# Mutational analysis of a nanobody designed against a Streptomyces primase/polymerase domain protein

Target sequence: MLPTVLSMVLPVPVTASPPALSAGACWLAYSTATPIAVVHAWIRHGVAEVRVPESWAVAEADLVESLHALPLLARARREGPVLIHPESQRAWWLVPASAGHHLADLRRVNVRECGATLLCPAPASYGRGRLWLENPDGSGRLTDPVALGAALSGRLRLPARSAAEGSRA

Starting nanobody sequence: QVQLQESGGGLVQPGGSLRLSCAASGDISSFRISGWYRQSPGKQRELVATIFYGGLAFHVYSVKGRFTISRENAKNAWYLQMNSLKPEDTGVYYCHAITLNFRDSWGQGTQVTVSS

A model of the two together, with the target as the first chain:
């Protein structure tokens, strides 16, 4: 529905799939109360202020710790979307709305819930130094907060070479 | 499976320069992360620099301004230009990648020795 309407309203394409939004972009914009405004901001400014809805939350974490956590989560098939901003050394993981309970003990993780904003480009794009290291893909898959907490808290050092090259699930 | 091979390490005096290269066995255009780590004797392997798809780079504080990571998709390679080298930069340098679909790969390492 949304991609068809946007194709009819918006001018000639701004992405690799110009007539319609990607499934990930559609999911992200549609999760907000103002999907058209989000899409217009992506087109006009390269980034949009996405207001965190009631359906998910954002876990803000350190960039380097997140780079180490991502392969562990992916190996366990627990990863969801993660946005990064290298200049500020921050990462933002999309997590279930209830995630604060599971992450409350982690000093270096700040969970932002409904009402906060996430400044982000469209999936598969980058803008203002921000990019999706793991894109929303339209499925609604979010990062498992228990697994995220374990991966972030256990990353005091790099994994052993053989562990880093281990098989994926 | 992507294989990674480092080159360009060696012995250099303090203040000198080296350029490390990482050659990948396949197309790197879809790599999410391309980076360099180093391991000094008796220490854990640590991140040095990372370049993401889209060309954004991150350098750790201890090397910022002296080292520059870059990436050439057409050559399936990325590089670490190391200037103003110090004895504390001595170690084995490993290239690292995270590909699409969540695989990470490591090179075998190249020795960098900075000594007077």
């Amino acid at each position: 529905m949304l991609p068809t309407v946007l194709s009819m309203v918006l001018p000639v394409p701004v992405t690799a799939s110009p007539p319609a939004l990607s499934a990930g972009a559609c999911w992200l914009a549609y999760s907000t109360a103002t999907p058209i405004a989000v899409v217009h901001a992506w087109i006009r400014h390269g980034v949009a202020e996405v207001r965190v809805p009631e359906s998910w939350a954002v876990a803000e974490a350190d960039l380097v710790e997140s780079l180490h956590a991502l392969p562990l989560l992916a190996r366990a098939r627990r990863e969801g979307p993660v946005l990064i901003h290298p200049e500020s050394q921050r990462a933002w993981w999309l997590v279930p709305a209830s995630a604060g309970h599971h992450l409350a003990d982690l000093r270096r993780v700040n969970v932002r819930e409904c009402g906060a904003t996430l400044l982000c480009p469209a999936p598969a794009s980058y803008g203002r130094g921000r990019l999706w290291l793991e894109n929303p893909d339209g499925s609604g898959r979010l990062t498992d907060p228990v697994a995220l907490g374990a991966a972030l808290s256990g990353r005091l050092r790099l994994p052993a070479r053989s562990a880093a090259e281990g098989s994926r699930a | 499976q992507v294989q990674l091979q480092e080159s360009g390490g060696g012995l250099v005096q303090p203040g000198g320069s080296l350029r490390l290269s990482c050659a990948a066995s396949g197309d790197i255009s879809s790599f999410r992360i391309s980076g360099w780590y180093r391991q000094s004797p008796g220490k854990q392997r640590e991140l040095v620099a990372t370049i993401f798809y889209g060309g954004l780079a991150f350098h750790v504080y201890s090397v910022k301004g002296r080292f520059t990571i870059s990436r050439e998709n057409a050559k399936n390679a990325w590089y670490l230009q190391m200037n103003s080298l110090k004895p504390e930069d001595t170690g084995v340098y490993y290239c690292h990648a995270i590909t699409l679909n969540f695989r990470d790969s490591w090179g075998q390492g190249t020795q960098v020795t900075v000594s007077s």

The target was the DNA primase/polymerase bifunctional N-terminal domain-containing protein of Streptomyces sp. NHF165, and the binder was a 116-residue VHH. Residues are numbered sequentially along each chain, not by an antibody scheme.

The site combined a helical surface of the target (including Leu63, Val64, Leu67, His68, Pro71, Ala74 and Pro86) with strand residues (Ile84, Gln89 and Leu131 to Glu134). The starting nanobody engaged it through all three CDRs, while framework Tyr37 and Leu47 met target His68 and Val64, respectively.

All structures and binding outcomes were predicted by computer, and none was measured. Each round mutated the best design so far, termed the reference, and was compared with it.

## Round 1: Arg32Tyr/Ile98Phe/Phe102Asp

Predicted affinity for the Arg32Tyr/Ile98Phe/Phe102Asp variant fell sharply. In the reference, CDR1 Arg32 formed a salt bridge with target Glu134, while in CDR3 Ile98 rested on target Pro71 and Phe102 on target Ala74 and Glu134. The variant could not be placed reliably. Removing a positive charge and adding a negative one near a glutamate may have been unfavorable, but the mutations were not separated.

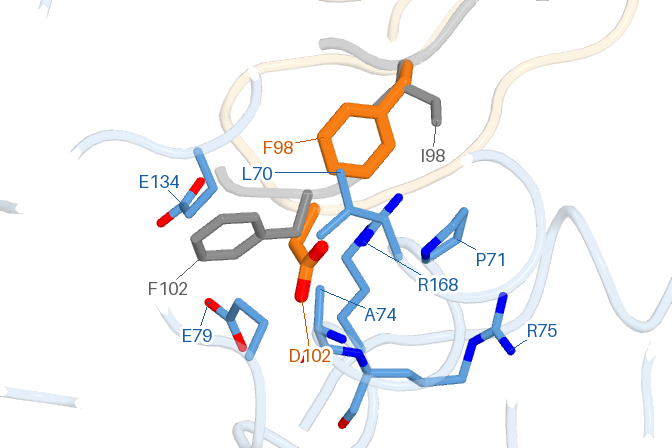
Phe102Asp and Ile98Phe, overlaid on the reference pose near target Pro71, Ala74 and Glu134, with old side chains in gray, new ones in orange and target residues in blue. The close-ups each come from a single predicted structure, whose polar contacts are dashed; the discussion ignores those that don't recur across predictions.

## Round 2: Tyr53His/Phe58Trp

Checked in silico, Tyr53His/Phe58Trp looked like a downgrade. CDR2 Tyr53 had lain against target Leu131 and Trp132, hydrogen bonding to the latter's backbone; His53 instead made a backbone hydrogen bond to target Tyr126. Trp58, also in CDR2, bonded to the backbone of target Pro86 but gave up the contacts of Phe58 with target Leu63 and Val64. Binder Leu56 also left target Gly129 and Leu131. The new hydrogen bonds apparently did not repay the lost hydrophobic packing.

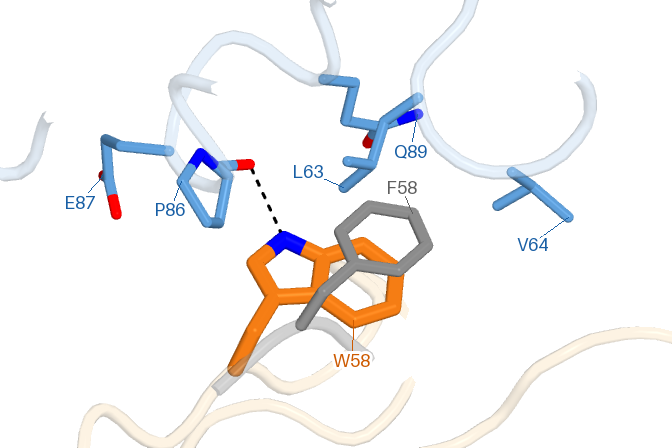
Phe58Trp beside target Leu63, Val64, Pro86 and Gln89.

## Round 3: Gly54Val/Leu56Ala

For Gly54Val/Leu56Ala, the computed call was better binding. CDR2 Gly54 had only grazed target Tyr126, whereas Val54 packed against both Tyr126 and Leu131. Shortening binder Leu56 to alanine exchanged contacts with target Pro86, Gly129 and Leu131 for one with Tyr126. Moving nonpolar bulk along the loop plausibly fitted this hydrophobic patch more closely. Both mutations were carried forward.

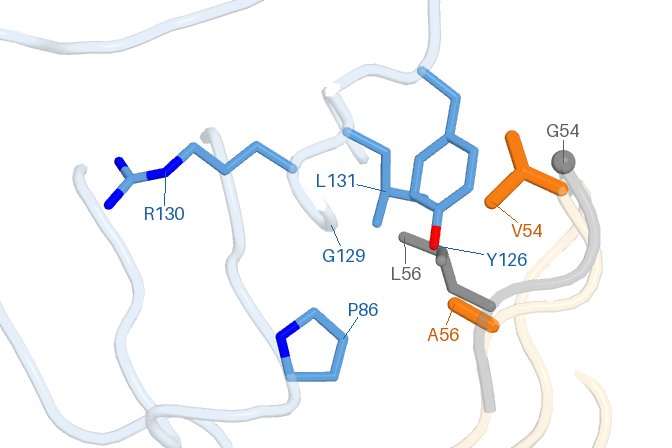
Gly54Val and Leu56Ala beside target Pro86, Tyr126, Gly129 and Leu131.

## Round 4: Ile33Leu/Ala57Leu

The Ile33Leu/Ala57Leu variant showed essentially unchanged predicted binding. CDR1 Ile33 had packed against target Leu133, while Leu33 only brushed target Leu67. CDR2 position 57 stayed at the edge of target Pro86 despite its larger side chain, and framework Trp106 gained contact with target Ala163. These changes may have been minor or offsetting, and the reference was retained.

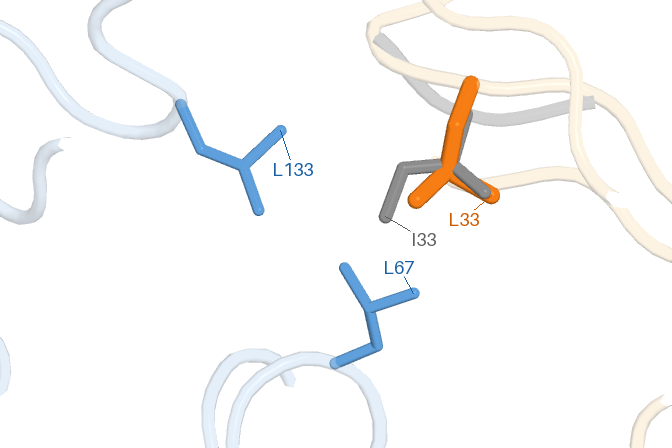
Ile33Leu beside target Leu67 and Leu133.

## Round 5: Arg32Gln/Phe58Leu/Phe102Glu

The modelled interface of Arg32Gln/Phe58Leu/Phe102Glu was likely far worse than that of the reference. No dependable pose emerged. Binder Arg32 had held target Glu134 and the Leu133 backbone, Phe58 had covered target Leu63, Val64 and Gln89, and Phe102 had covered target Leu70, Ala74 and Glu134. As in round 1, a cation was removed and an acid replaced a ring beside that glutamate, suggesting a shared cause.

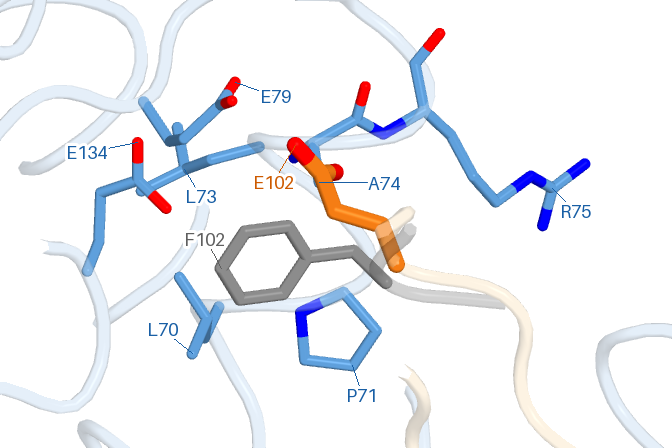
Phe102Glu, overlaid on the reference pose near target Leu70, Ala74, Glu79 and Glu134.

## Round 6: Tyr53Glu/Phe58Met/Phe102Arg

Predicted affinity for the Tyr53Glu/Phe58Met/Phe102Arg variant dropped steeply. The nanobody shifted, and its Glu53 kept neither tyrosine contact with target Leu131 and Trp132, although Met58 preserved the partners of Phe58. Binder Arg102 formed salt bridges with target Glu79 and Glu134 but lost Leu70. Neither these bridges nor new contacts elsewhere with target Leu67 and Gln89 appeared to compensate for the missing aromatic side chains.

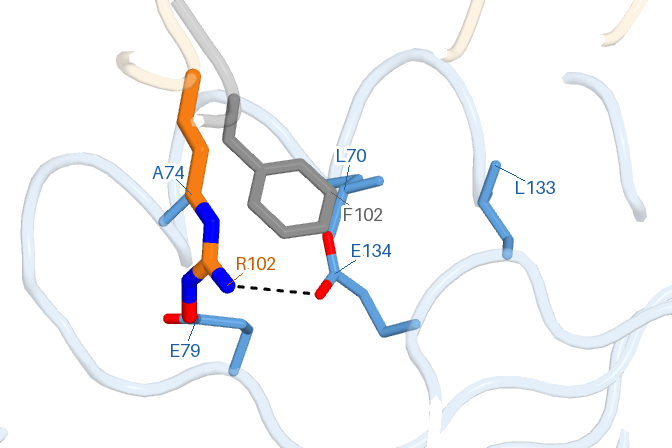
Phe102Arg beside target Leu70, Ala74, Glu79 and Glu134.

## Round 7: Arg32Ser/Thr50Tyr/Phe102Tyr

In silico, Arg32Ser/Thr50Tyr/Phe102Tyr looked like a major downgrade. The complex was too uncertain for new contacts to be assigned. Serine could not reproduce the salt bridge from binder Arg32 to target Glu134, and a tyrosine replacing CDR2 Thr50, which had lightly touched target Leu67, may have crowded the interface. The effect of the added hydroxyl at binder position 102 remained unresolved.

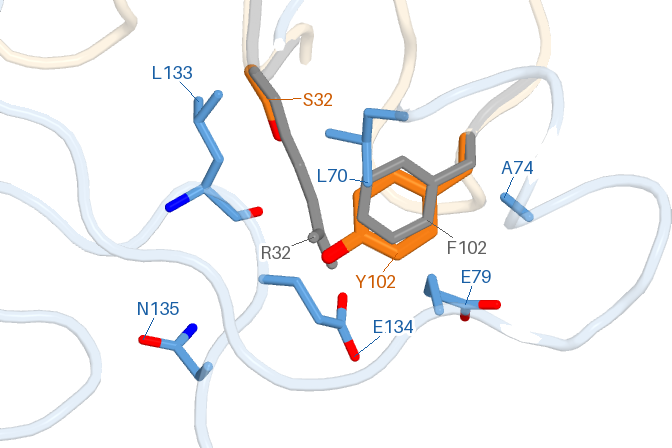
Phe102Tyr and Arg32Ser, overlaid on the reference pose near target Leu70, Ala74, Leu133 and Glu134.

## Round 8: Arg32Leu/Phe58Tyr

For Arg32Leu/Phe58Tyr, the computed call was much weaker binding. Binder Leu32 lost both the salt bridge to target Glu134 and the hydrogen bond to Leu133, which it now scarcely reached. In the shifted pose, binder Tyr58 gained target Pro86 and a hydrogen bond to Gln89 but left Val64, and binder Ile33 met target Leu67. Either the lost polar anchor or the added hydroxyl could have contributed.

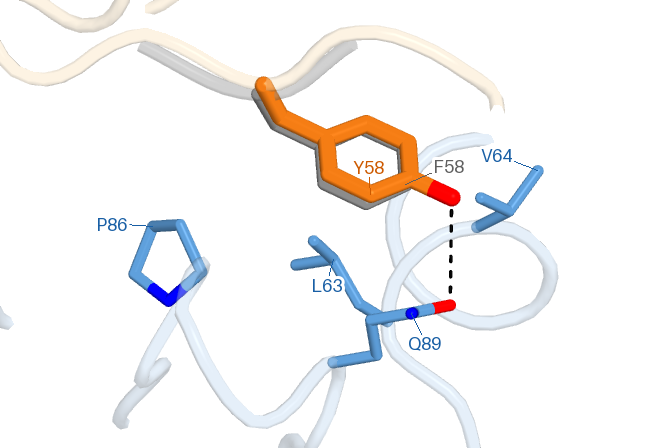
Phe58Tyr beside target Leu63, Val64, Pro86 and Gln89.

## Round 9: Arg32Lys/Ala57Thr/Asp104Glu

The Arg32Lys/Ala57Thr/Asp104Glu variant showed improved predicted binding. Binder Lys32 kept the positive charge and the hydrogen bond to the target Leu133 backbone, though not the salt bridge, which therefore seemed dispensable. CDR3 Glu104 packed against target Pro71, which the shorter aspartate had only skimmed, while binder Thr57 remained marginal to target Pro86. The longer acid may have helped, but its effect was not isolated. All three mutations entered the reference.

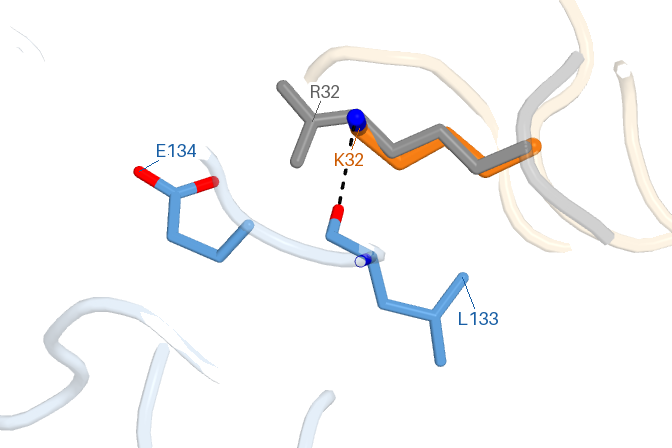
Arg32Lys beside target Leu133 and Glu134.

## Round 10: Ile98Met/Thr99Asp/Asn101Arg

The modelled interface of Ile98Met/Thr99Asp/Asn101Arg was likely better than that of the reference. Within CDR3, Met98 kept the isoleucine's contact with target Pro71, position 99 still had no stable partner, and Arg101 came just within reach of target Ala74. Binder Phe102 additionally engaged target Leu133. The loop may have settled more favorably, although the mutated residues' own contacts explained little. This variant became the reference.

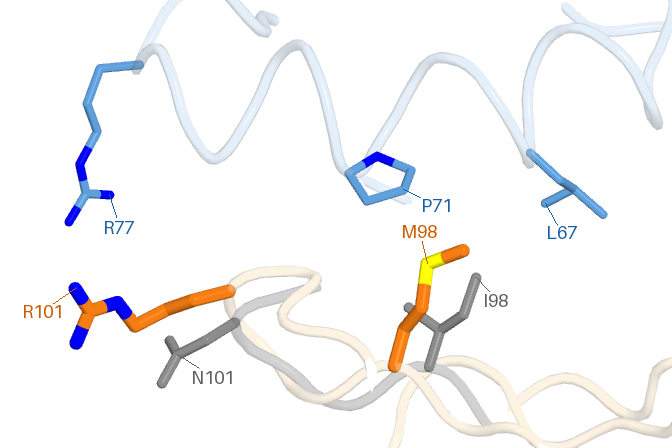
Ile98Met and Asn101Arg beside target Leu67, Pro71 and Arg77.

## Round 11: Phe52Leu/Phe102Arg

Predicted affinity for the Phe52Leu/Phe102Arg variant fell greatly. CDR2 Phe52 had occupied a hydrophobic cluster of target Leu67, Ile84, Pro86, Leu131 and Leu133, where the smaller leucine made only glancing contacts. Binder Arg102 again paired with target Glu79 and Glu134, losing Leu70 and Leu133. The pose moved, and framework Tyr37 and Leu47 released target His68 and Val64. Further salt bridges formed from binder Lys32 and Glu104, but charge pairing seemed a poor substitute for nonpolar burial.

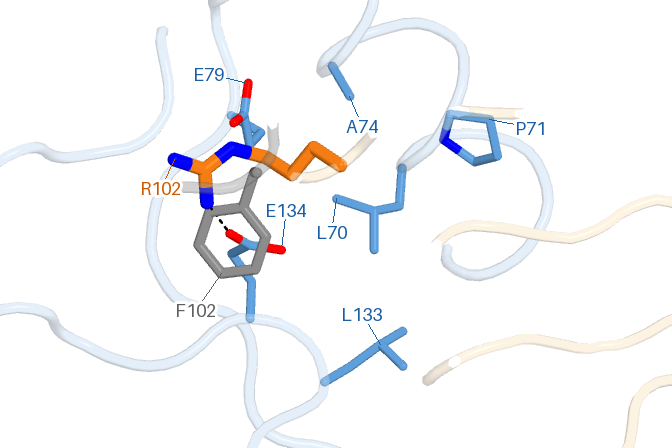
Phe102Arg beside target Leu70, Ala74, Glu79, Leu133 and Glu134.

## Round 12: Lys32Gly/Tyr53Asn/Phe102Met

Assessed in silico, Lys32Gly/Tyr53Asn/Phe102Met appeared to be a weaker binder. Its Gly32 and Asn53 had no persistent contacts, so the hydrogen bonds to the backbone of target Leu133 and Trp132 disappeared. Binder Met102 retained target Leu70 and Ala74 but not Leu133 or Glu134. All three mutations thus loosened contact with one strand, a loss that new contacts with target Leu158 and Arg75 in the shifted pose apparently did not offset.

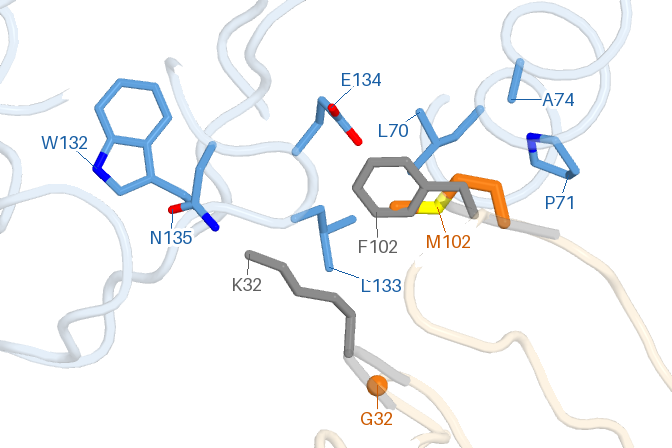
Phe102Met and Lys32Gly beside target Leu70, Ala74, Leu133 and Glu134.

## Round 13: Phe31Leu/Tyr53Gln

For Phe31Leu/Tyr53Gln, the computed call was no appreciable difference. CDR1 position 31 had no stable target contact before or after. Binder Gln53 lost the tyrosine's packing against target Leu131 and its bond to the Trp132 backbone, suggesting that these contacts contributed less than the structure implied. The reference was retained.

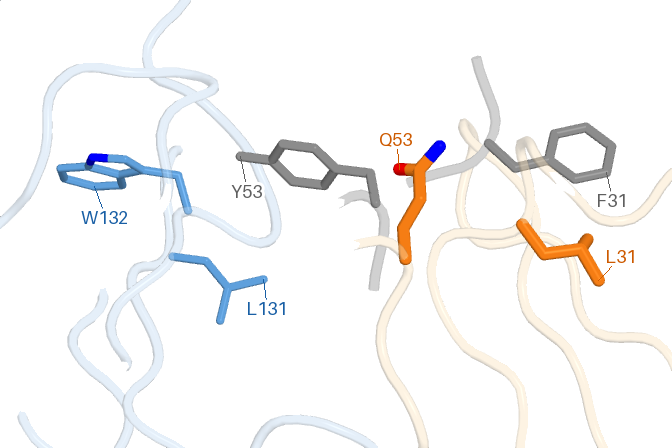
Tyr53Gln and Phe31Leu, shown with target Leu131 and Trp132.

## Round 14: Tyr53Gln/Phe58Leu

The Tyr53Gln/Phe58Leu variant showed about the same predicted binding and was not adopted. Binder Gln53 was again disengaged, while Leu58 kept target Leu63, Val64 and Gln89 but not Pro86. Binder Phe52 lost target Leu131, whereas binder Lys32 added packing with target Leu133 and binder His59 a backbone hydrogen bond to target Gln89. The tolerance of Leu58 here pointed to the other two mutations as likelier causes of the round 5 loss.

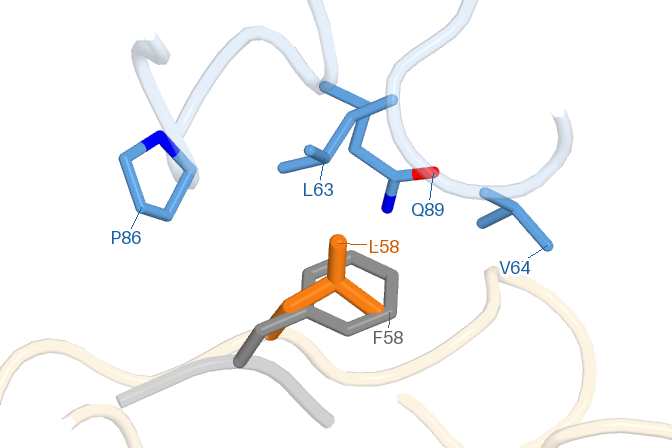
Phe58Leu beside target Leu63, Val64, Pro86 and Gln89.

## Round 15: Phe52Pro/Met98Ser

The modelled interface of Phe52Pro/Met98Ser was likely much poorer than that of the reference. No trustworthy binding geometry was obtained. Proline removed the binder's ring from the hydrophobic cluster and may have distorted CDR2, while the small, polar serine was unlikely to replace methionine against target Pro71.

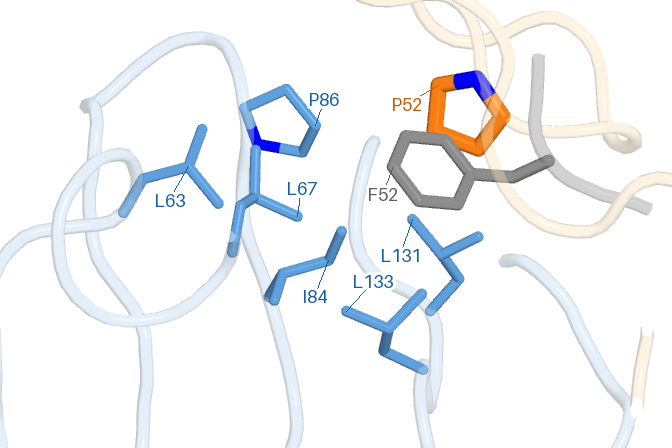
Phe52Pro, shown with target Leu67, Ile84, Pro86, Leu131 and Leu133.

## Round 16: Tyr53Arg/Thr57Lys/Asp99Asn

Predicted affinity for the Tyr53Arg/Thr57Lys/Asp99Asn variant stayed about the same. Binder Arg53 gave up the contacts with target Leu131 and Trp132, Lys57 remained at the fringe of target Pro86, and binder position 99 stayed unengaged. The pose shifted, and binder Lys32 gained a salt bridge to target Glu134. The three positions appeared permissive, and the reference was retained.

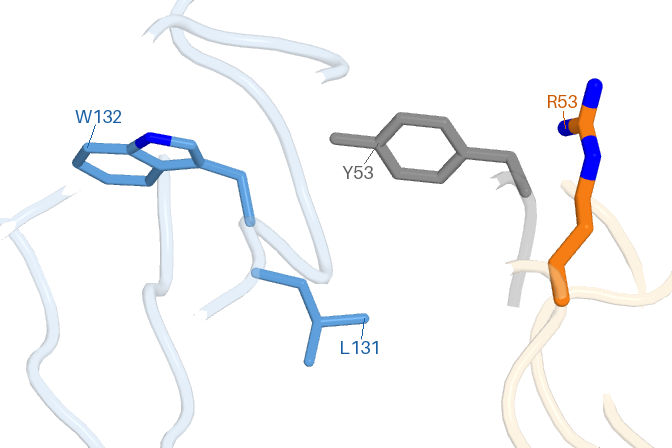
Tyr53Arg beside target Leu131 and Trp132.

## Final design

The best design was the round 10 variant, which was predicted to bind far better than the starting nanobody. It carried Arg32Lys/Gly54Val/Leu56Ala/Ala57Thr/Ile98Met/Thr99Asp/Asn101Arg/Asp104Glu, accumulated in rounds 3, 9 and 10, and its interface was modelled with confidence.

Final sequence: QVQLQESGGGLVQPGGSLRLSCAASGDISSFKISGWYRQSPGKQRELVATIFYVGATFHVYSVKGRFTISRENAKNAWYLQMNSLKPEDTGVYYCHAMDLRFRESWGQGTQVTVSS

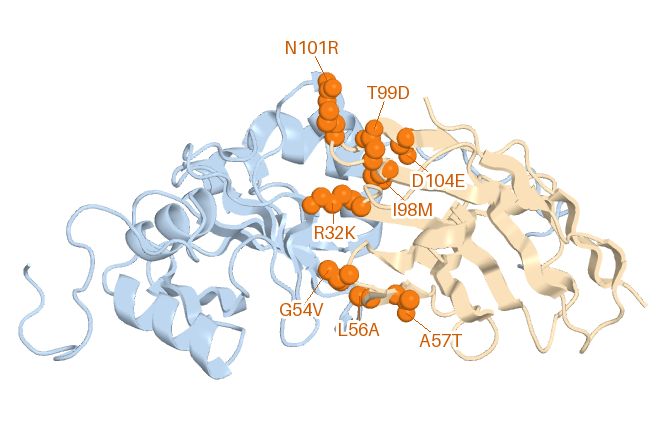
The final complex, with the target in pale blue, the binder in pale orange and side chains that differ from the start as orange spheres.

## What the predictions favored

Because mutations were always combined, these preferences are inferences. The predictions favored a hydrophobic core, with binder Phe52 in the cluster around target Leu67, Ile84 and Leu131, and binder Phe102 spanning target Leu70, Ala74, Leu133 and Glu134. Every variant replacing either ring fared worse. Binder position 32 was best served by lysine or arginine, long cations able to hydrogen bond to the target Leu133 backbone. Binder position 58 suited phenylalanine or leucine against target Leu63 and Val64. Framework Tyr37 and Leu47 also contacted the target but were never varied.

Gains accompanied the small nonpolar pair of binder Val54 and Ala56 at target Tyr126, and the flexible binder Met98 and Glu104 at target Pro71. Binder positions 31, 57 and 99 tolerated change, and position 53 accepted glutamine or arginine, although histidine, glutamate and asparagine appeared there only in poorer variants.

The predictions argued against shrinking binder Phe52, removing the positive charge at position 32, or placing either charge at position 102, even where doing so created salt bridges.